# A minibinder against an archaeal DUF59 domain-containing protein

The binder covers a largely hydrophobic patch on an archaeal DUF59 domain-containing protein, where methionine-bearing helices meet two loops and charged side chains line the rim. It approaches with its fourth strand and its helix. All structures and outcomes here are computed, and none has been checked by experiment.

Target sequence: MNKQEILRILEKIYDPEHPVSVVEMGIVEEDDIEIGEKVRVRFKPTSPFCPMGALIGVVIKYGLEKALNQEVDVEVKPGTHVNESMVNSMMKDRKRYEEIINRLISSGQMERFVKL

Starting binder: QPYDANRLFRFVYEDEEKGRRTILEIMKDGRGSLELKKGDEEPVVFRFSLEPGKPPSEALLLMIDILIDWHFR

Each mutant is built on the baseline, the best design so far, and compared with it. Substitutions are always in the binder.

## The strand and the target's loops

The first mutant is F46W, on the strand, where F46 rests against target P51, H81, N83 and M86. It is predicted to improve binding greatly and becomes the baseline. W46 keeps those partners and adds target C50 and V87, probably because the larger indole fills the space between the loops more completely.

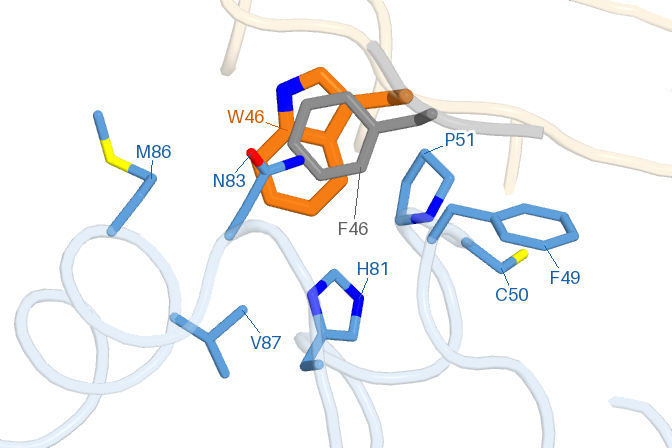
F46W near target C50, P51, H81 and V87, with the old side chain gray, the new one orange and target residues blue. The close-ups each come from a single predicted structure, whose polar contacts are dashed; the text counts only contacts that most of the models share.

## The helix and the charged rim

A59S/L62I/R73L alters A59, which touches target M52 and hydrogen-bonds through backbone to Q109; L62, which lies against target R103; and R73, which forms a salt bridge with target E99. The modelled interaction gets much weaker. The binder shifts, bringing S59 to target P16 and I62 to Q109, while W46 loses target C50 and P51. L73 cannot form the salt bridge, but no single substitution can be blamed for the shift.

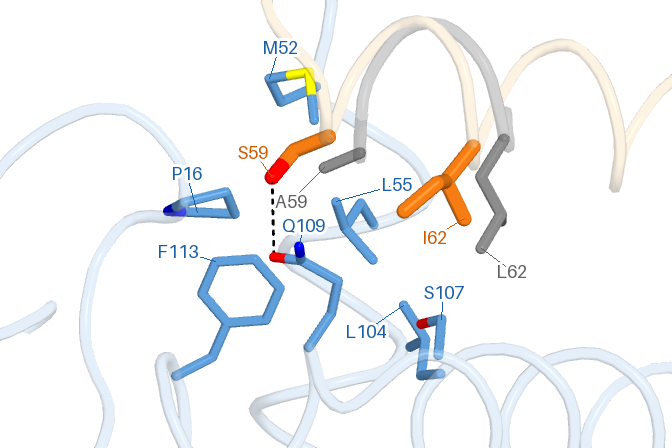
A59S and L62I with target P16, M52, L104 and Q109.

In V44N/L62H/W70Y, the outgoing V44 grazes target N83, L62 meets target R103, and W70 covers target M86, M90, R96 and I100 and hydrogen-bonds to E99. Predicted binding falls sharply, and no reliable pose emerges. Making several positions more polar at once may be the cause.

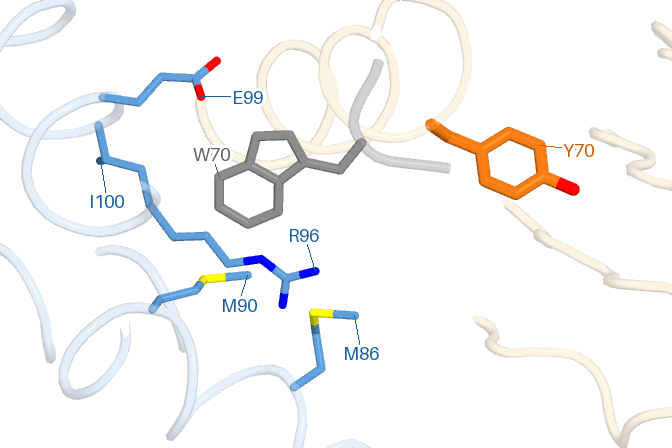
W70Y, laid onto the earlier design's pose, beside target M86, M90, R96 and E99.

L8D/W70F/H71F replaces the same W70 along with L8 and H71, neither of which has a steady target contact. This mutant is predicted to improve binding, so the baseline now carries L8D/F46W/W70F/H71F. F70 sits against target M86, S89, M90 and R96, with a backbone hydrogen bond to R96, and F71 joins it on M86. D8 still makes no steady contact. The paired rings plausibly suit the methionine surface, though the substitutions are not separated here.

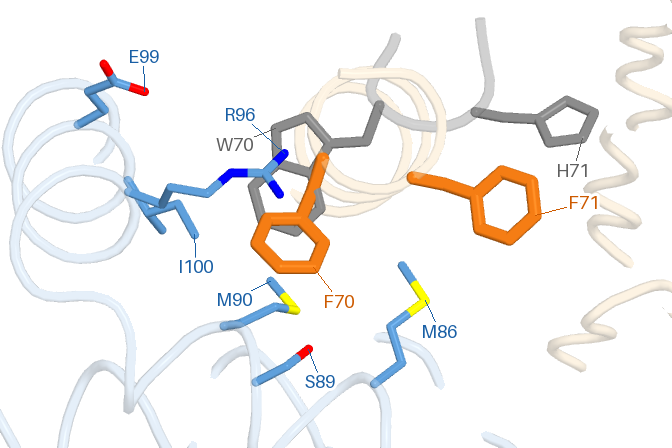
W70F and H71F with target M86, S89, M90 and R96.

## The hydrophobic centre

W46L/D65W/F70Q acts on both strand and helix. W46 now touches target C50, P51, A54, H81, N83, M86 and V87, D65 skims target R103, and F70 lies on the target's methionines. The mutant is predicted to impair binding severely. L46 reaches only target F49 and P51, and Q70 loses target M86 and S89. W65 settles against target R103, apparently too little to offset the missing rings at 46 and 70.

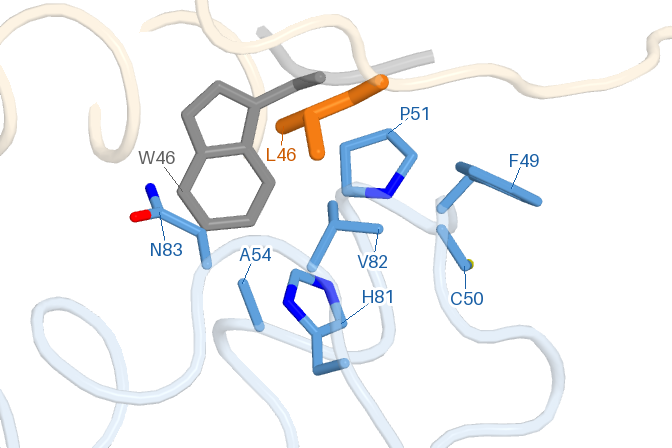
W46L among target F49, C50, P51, H81 and N83.

W46F/F70W/F71H restores the starting residues at positions that all touch target M86. The result is a much weaker modelled interaction. F46 holds only target N83 and M86, H71 has no steady partner, and the strand's backbone hydrogen bonds move from binder V45 and R47 to R47 and S49. The baseline's aromatic set may help keep the strand in register.

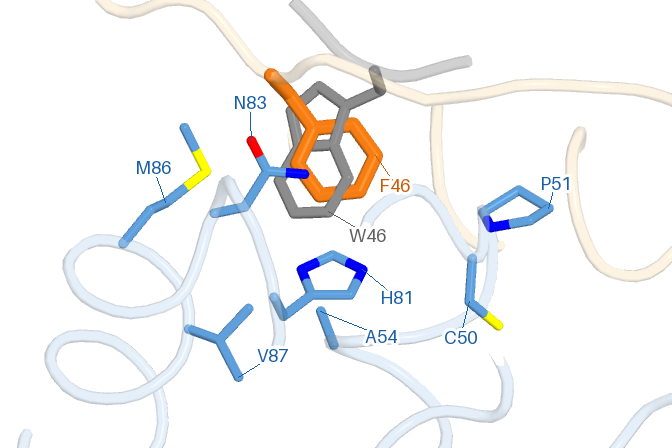
W46F with target P51, H81, N83 and M86.

Next is A59L/L67V/F70I. A59 only brushes the target around M52 and Q109, L67 contacts target P51, M86 and M90, and F70 shares the latter methionines. Binding is predicted to suffer greatly. L59 engages target M52, L55, Q109 and F113, but V67 keeps only target M90, and I70 trades target S89 for I100. Smaller, β-branched residues probably fill the centre less well, and they are generally less suited to helices.

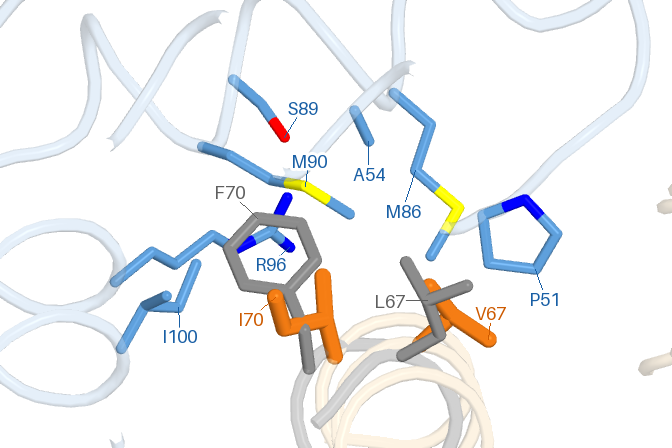
F70I and L67V facing target P51, M86, M90 and I100.

R47L/L67N/F70L changes the same helix residues over target M86 and M90, plus R47, which lies on target F49 and pairs with its backbone. The modelled interaction weakens drastically, leaving no dependable placement for the binder. Burying a polar asparagine at 67 is one plausible cost, and losing the ring at 70 is another.

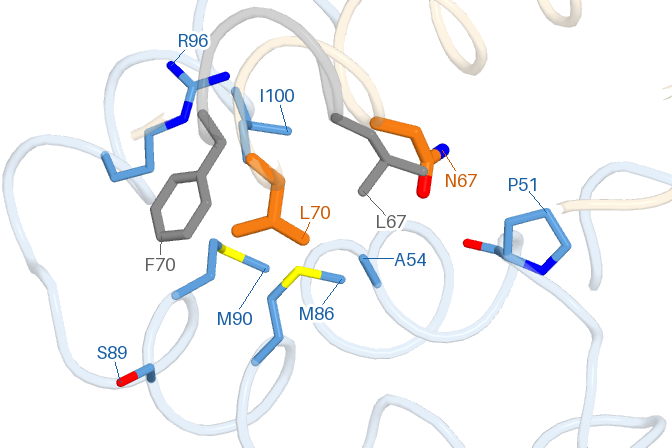
F70L and L67N with target P51, M86, M90 and R96.

L62E/F70Y/R73M replaces L62, now against target L104 and Q109; F70, on the methionines; and R73, paired with target E99 but close to the like-charged R96. A large loss of binding is predicted, and the pose is too uncertain to read. The mutant puts a charge beside a target leucine and removes a salt bridge, either of which could contribute.

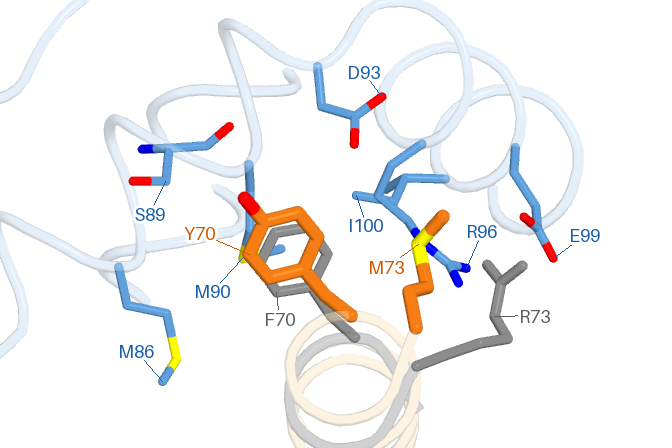
F70Y and R73M near target M86, M90, R96 and E99.

W46F alone shrinks the ring lodged between target P51 and H81. It is predicted to impair binding. F46 retains target P51, H81, N83 and M86 but gives up C50, A54 and V87, supporting the idea that the indole's reach matters. The loss is milder than with W46F/F70W/F71H, which suggests that F70 and F71, taken together, also contribute.

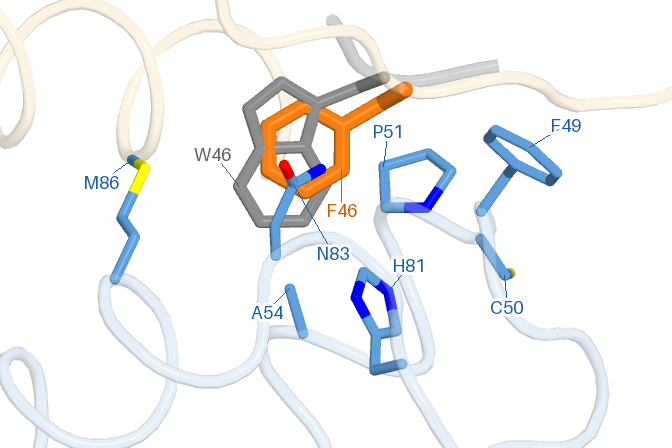
W46F beside target C50, P51, A54 and H81.

W46F/I66E/L67W combines that substitution with changes to I66, which touches target I100, R103 and L104, and L67, which touches target P51, M86 and M90. Predicted binding is about unchanged, and the baseline stays. E66 forms salt bridges with target R96 and R103, although it also approaches the like-charged E99. W67 keeps the leucine's partners, hydrogen-bonds to the backbone of target P51 and reaches V87. Together, the helix substitutions appear to compensate for the smaller ring at 46.

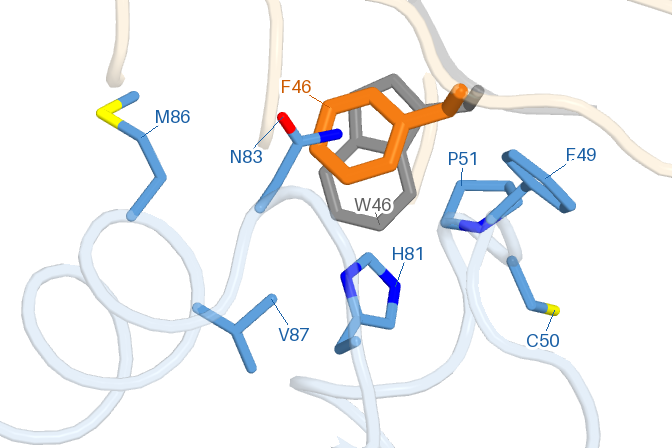
W46F with target P51, H81, N83 and V87.

I66M/D69S/F70L alters I66, on target I100, R103 and L104; D69, in faint contact with target R96 and R103; and F70, on the methionines. The modelled interaction becomes far weaker, with no trustworthy pose to supply an explanation. Loss of the ring at 70 is again a suspect, though its effect is not isolated.

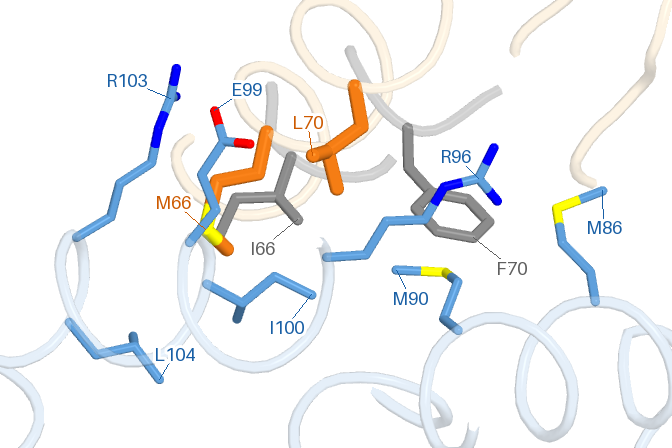
F70L and I66M near target M90, R96, I100 and R103.

## The strand backbone and the length of the helix

V45L changes a strand residue that hydrogen-bonds through backbone to target N83. The modelled interaction holds about steady, and the substitution is not kept. L45 makes the same bond, as is reasonable for a contact that does not use its side chain.

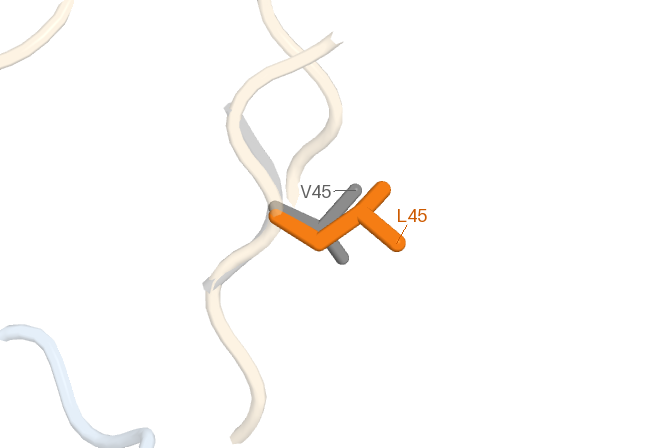
V45L, with no target residue close enough to be drawn.

F70M replaces only the ring lying against target M86, S89, M90 and R96. This is predicted to impair binding greatly. M70 touches target M90, R96 and I100, but loses M86, S89 and the hydrogen bond to R96. Binder L67 also parts from target M86. Hydrophobicity alone seems insufficient here, and a flat, rigid ring probably covers this surface better than a flexible chain.

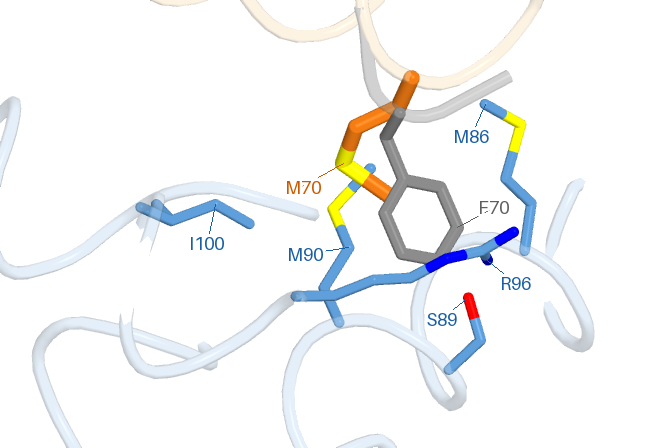
F70M among target M86, S89, M90, R96 and I100.

R47Y/K54R/A59P involves R47, paired with target F49; K54, a loop residue with no steady contact; and A59, which lightly touches the target near M52. There is little change in predicted binding, so the baseline stands. Y47 preserves both the packing and the backbone bond with target F49, R54 stays free, and P59 meets target M52 and Q109. Proline is probably tolerated because it falls at the start of the helix.

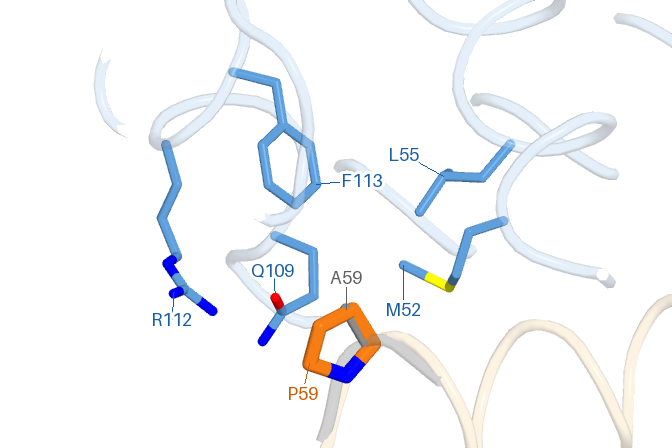
A59P with target M52, L55, Q109 and F113.

D65W, this time alone, enlarges a helix residue that hardly reaches target R103. Predicted binding stays level, and D65 is retained. W65 makes equally marginal contact, suggesting a peripheral position. The earlier loss with W46L/D65W/F70Q therefore more likely comes from the substitutions at 46 and 70.

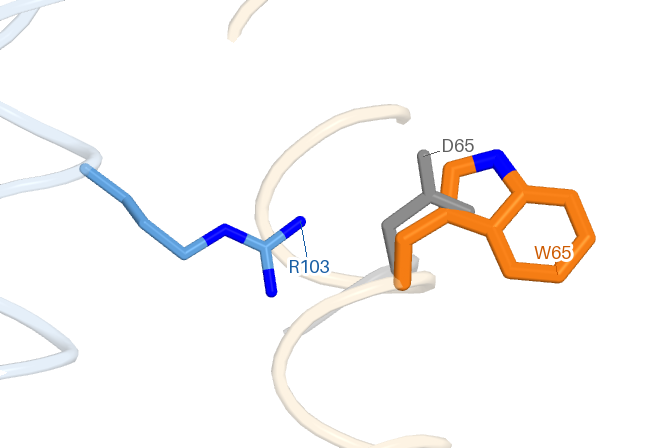
D65W beside target R103.

## The pocket between target P51 and M86

W46F/F70Y/F71H exchanges the aromatic residues gathered around target M86. The modelled interaction gets weaker. F46 keeps only target P51, H81 and N83, Y70 contacts target M86, M90, D93 and R96, and H71 just grazes M86. The loss is broadly like that of W46F alone and milder than that of W46F/F70W/F71H, hinting that position 70 prefers a single ring to an indole in this background.

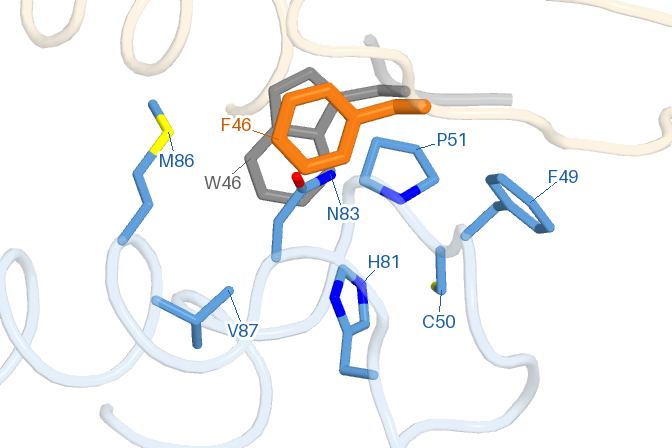
W46F among target C50, P51, H81, N83 and M86.

W46S/R47S/L62S puts serine in place of W46 in the pocket, R47 on target F49, and L62 on target L104 and Q109. Predicted binding drops steeply, and the binder cannot be placed with confidence. Serine can still make backbone hydrogen bonds, so lost side-chain packing is the likelier cause, perhaps along with a less stable strand.

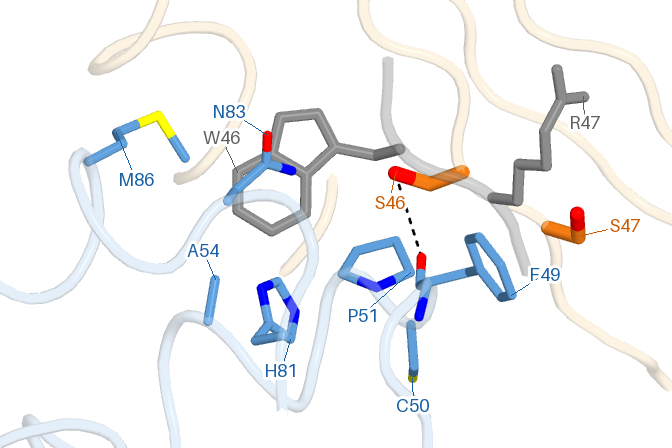
W46S and R47S with target F49, P51, H81 and N83.

W46Y substitutes a phenol for the indole that spans the pocket from target C50 and P51 to M86 and V87. It is predicted to impair binding severely, more than phenylalanine does. No reliable pose is available to show why. One possibility is that tyrosine both underfills the pocket and buries a hydroxyl without a partner.

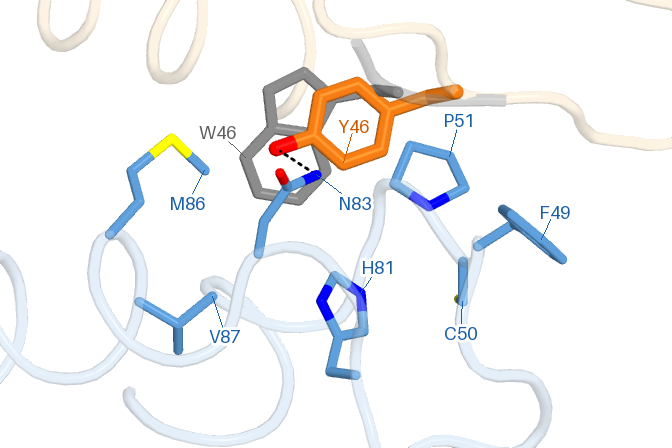
W46Y near target C50, P51, H81, M86 and V87.

## The whole interface

The best design overall is L8D/F46W/W70F/H71F. Its interface is modelled with confidence, and it is predicted to bind far better than the starting design.

Final binder: QPYDANRDFRFVYEDEEKGRRTILEIMKDGRGSLELKKGDEEPVVWRFSLEPGKPPSEALLLMIDILIDFFFR

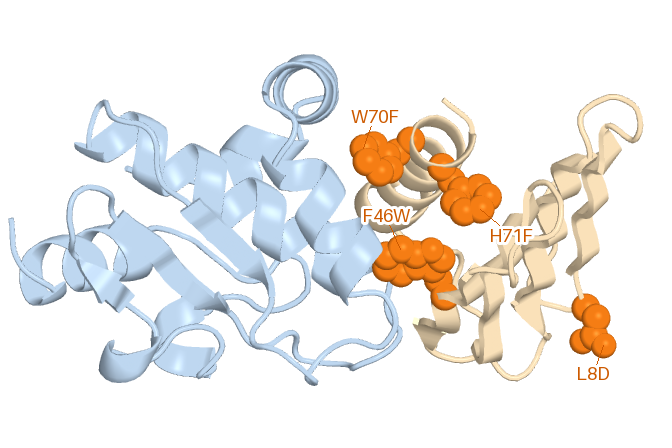
The final complex, with the target pale blue, the binder pale orange and the side chains that differ from the start as orange spheres.

On the binder's strand, the predictions favor tryptophan at 46, filling the pocket lined by target C50, P51, A54, H81, N83, M86 and V87. Its neighbours at 45 and 47 supply backbone hydrogen bonds to target N83 and F49, and they tolerate leucine and tyrosine, respectively.

On the helix, the predictions favor phenylalanine at 70, over target M86 and M90, accompanied by phenylalanine at 71, whose separate contribution is untested. Hydrophobic binder residues L60, L62, M63, I66 and L67 complete the face. Glutamate at 66 together with tryptophan at 67 is a possible alternative, seen only alongside F46. Positions 59 and 65 accept some changes without predicted gain.

The clearest things to avoid are a smaller side chain at 46 with nothing to compensate, tyrosine at that site, and a non-aromatic residue at 70. Polar residues at 62, small or polar ones at 67, and replacement of binder R73 also accompany much weaker predicted binding, but only in combined mutants, so those cautions are less certain.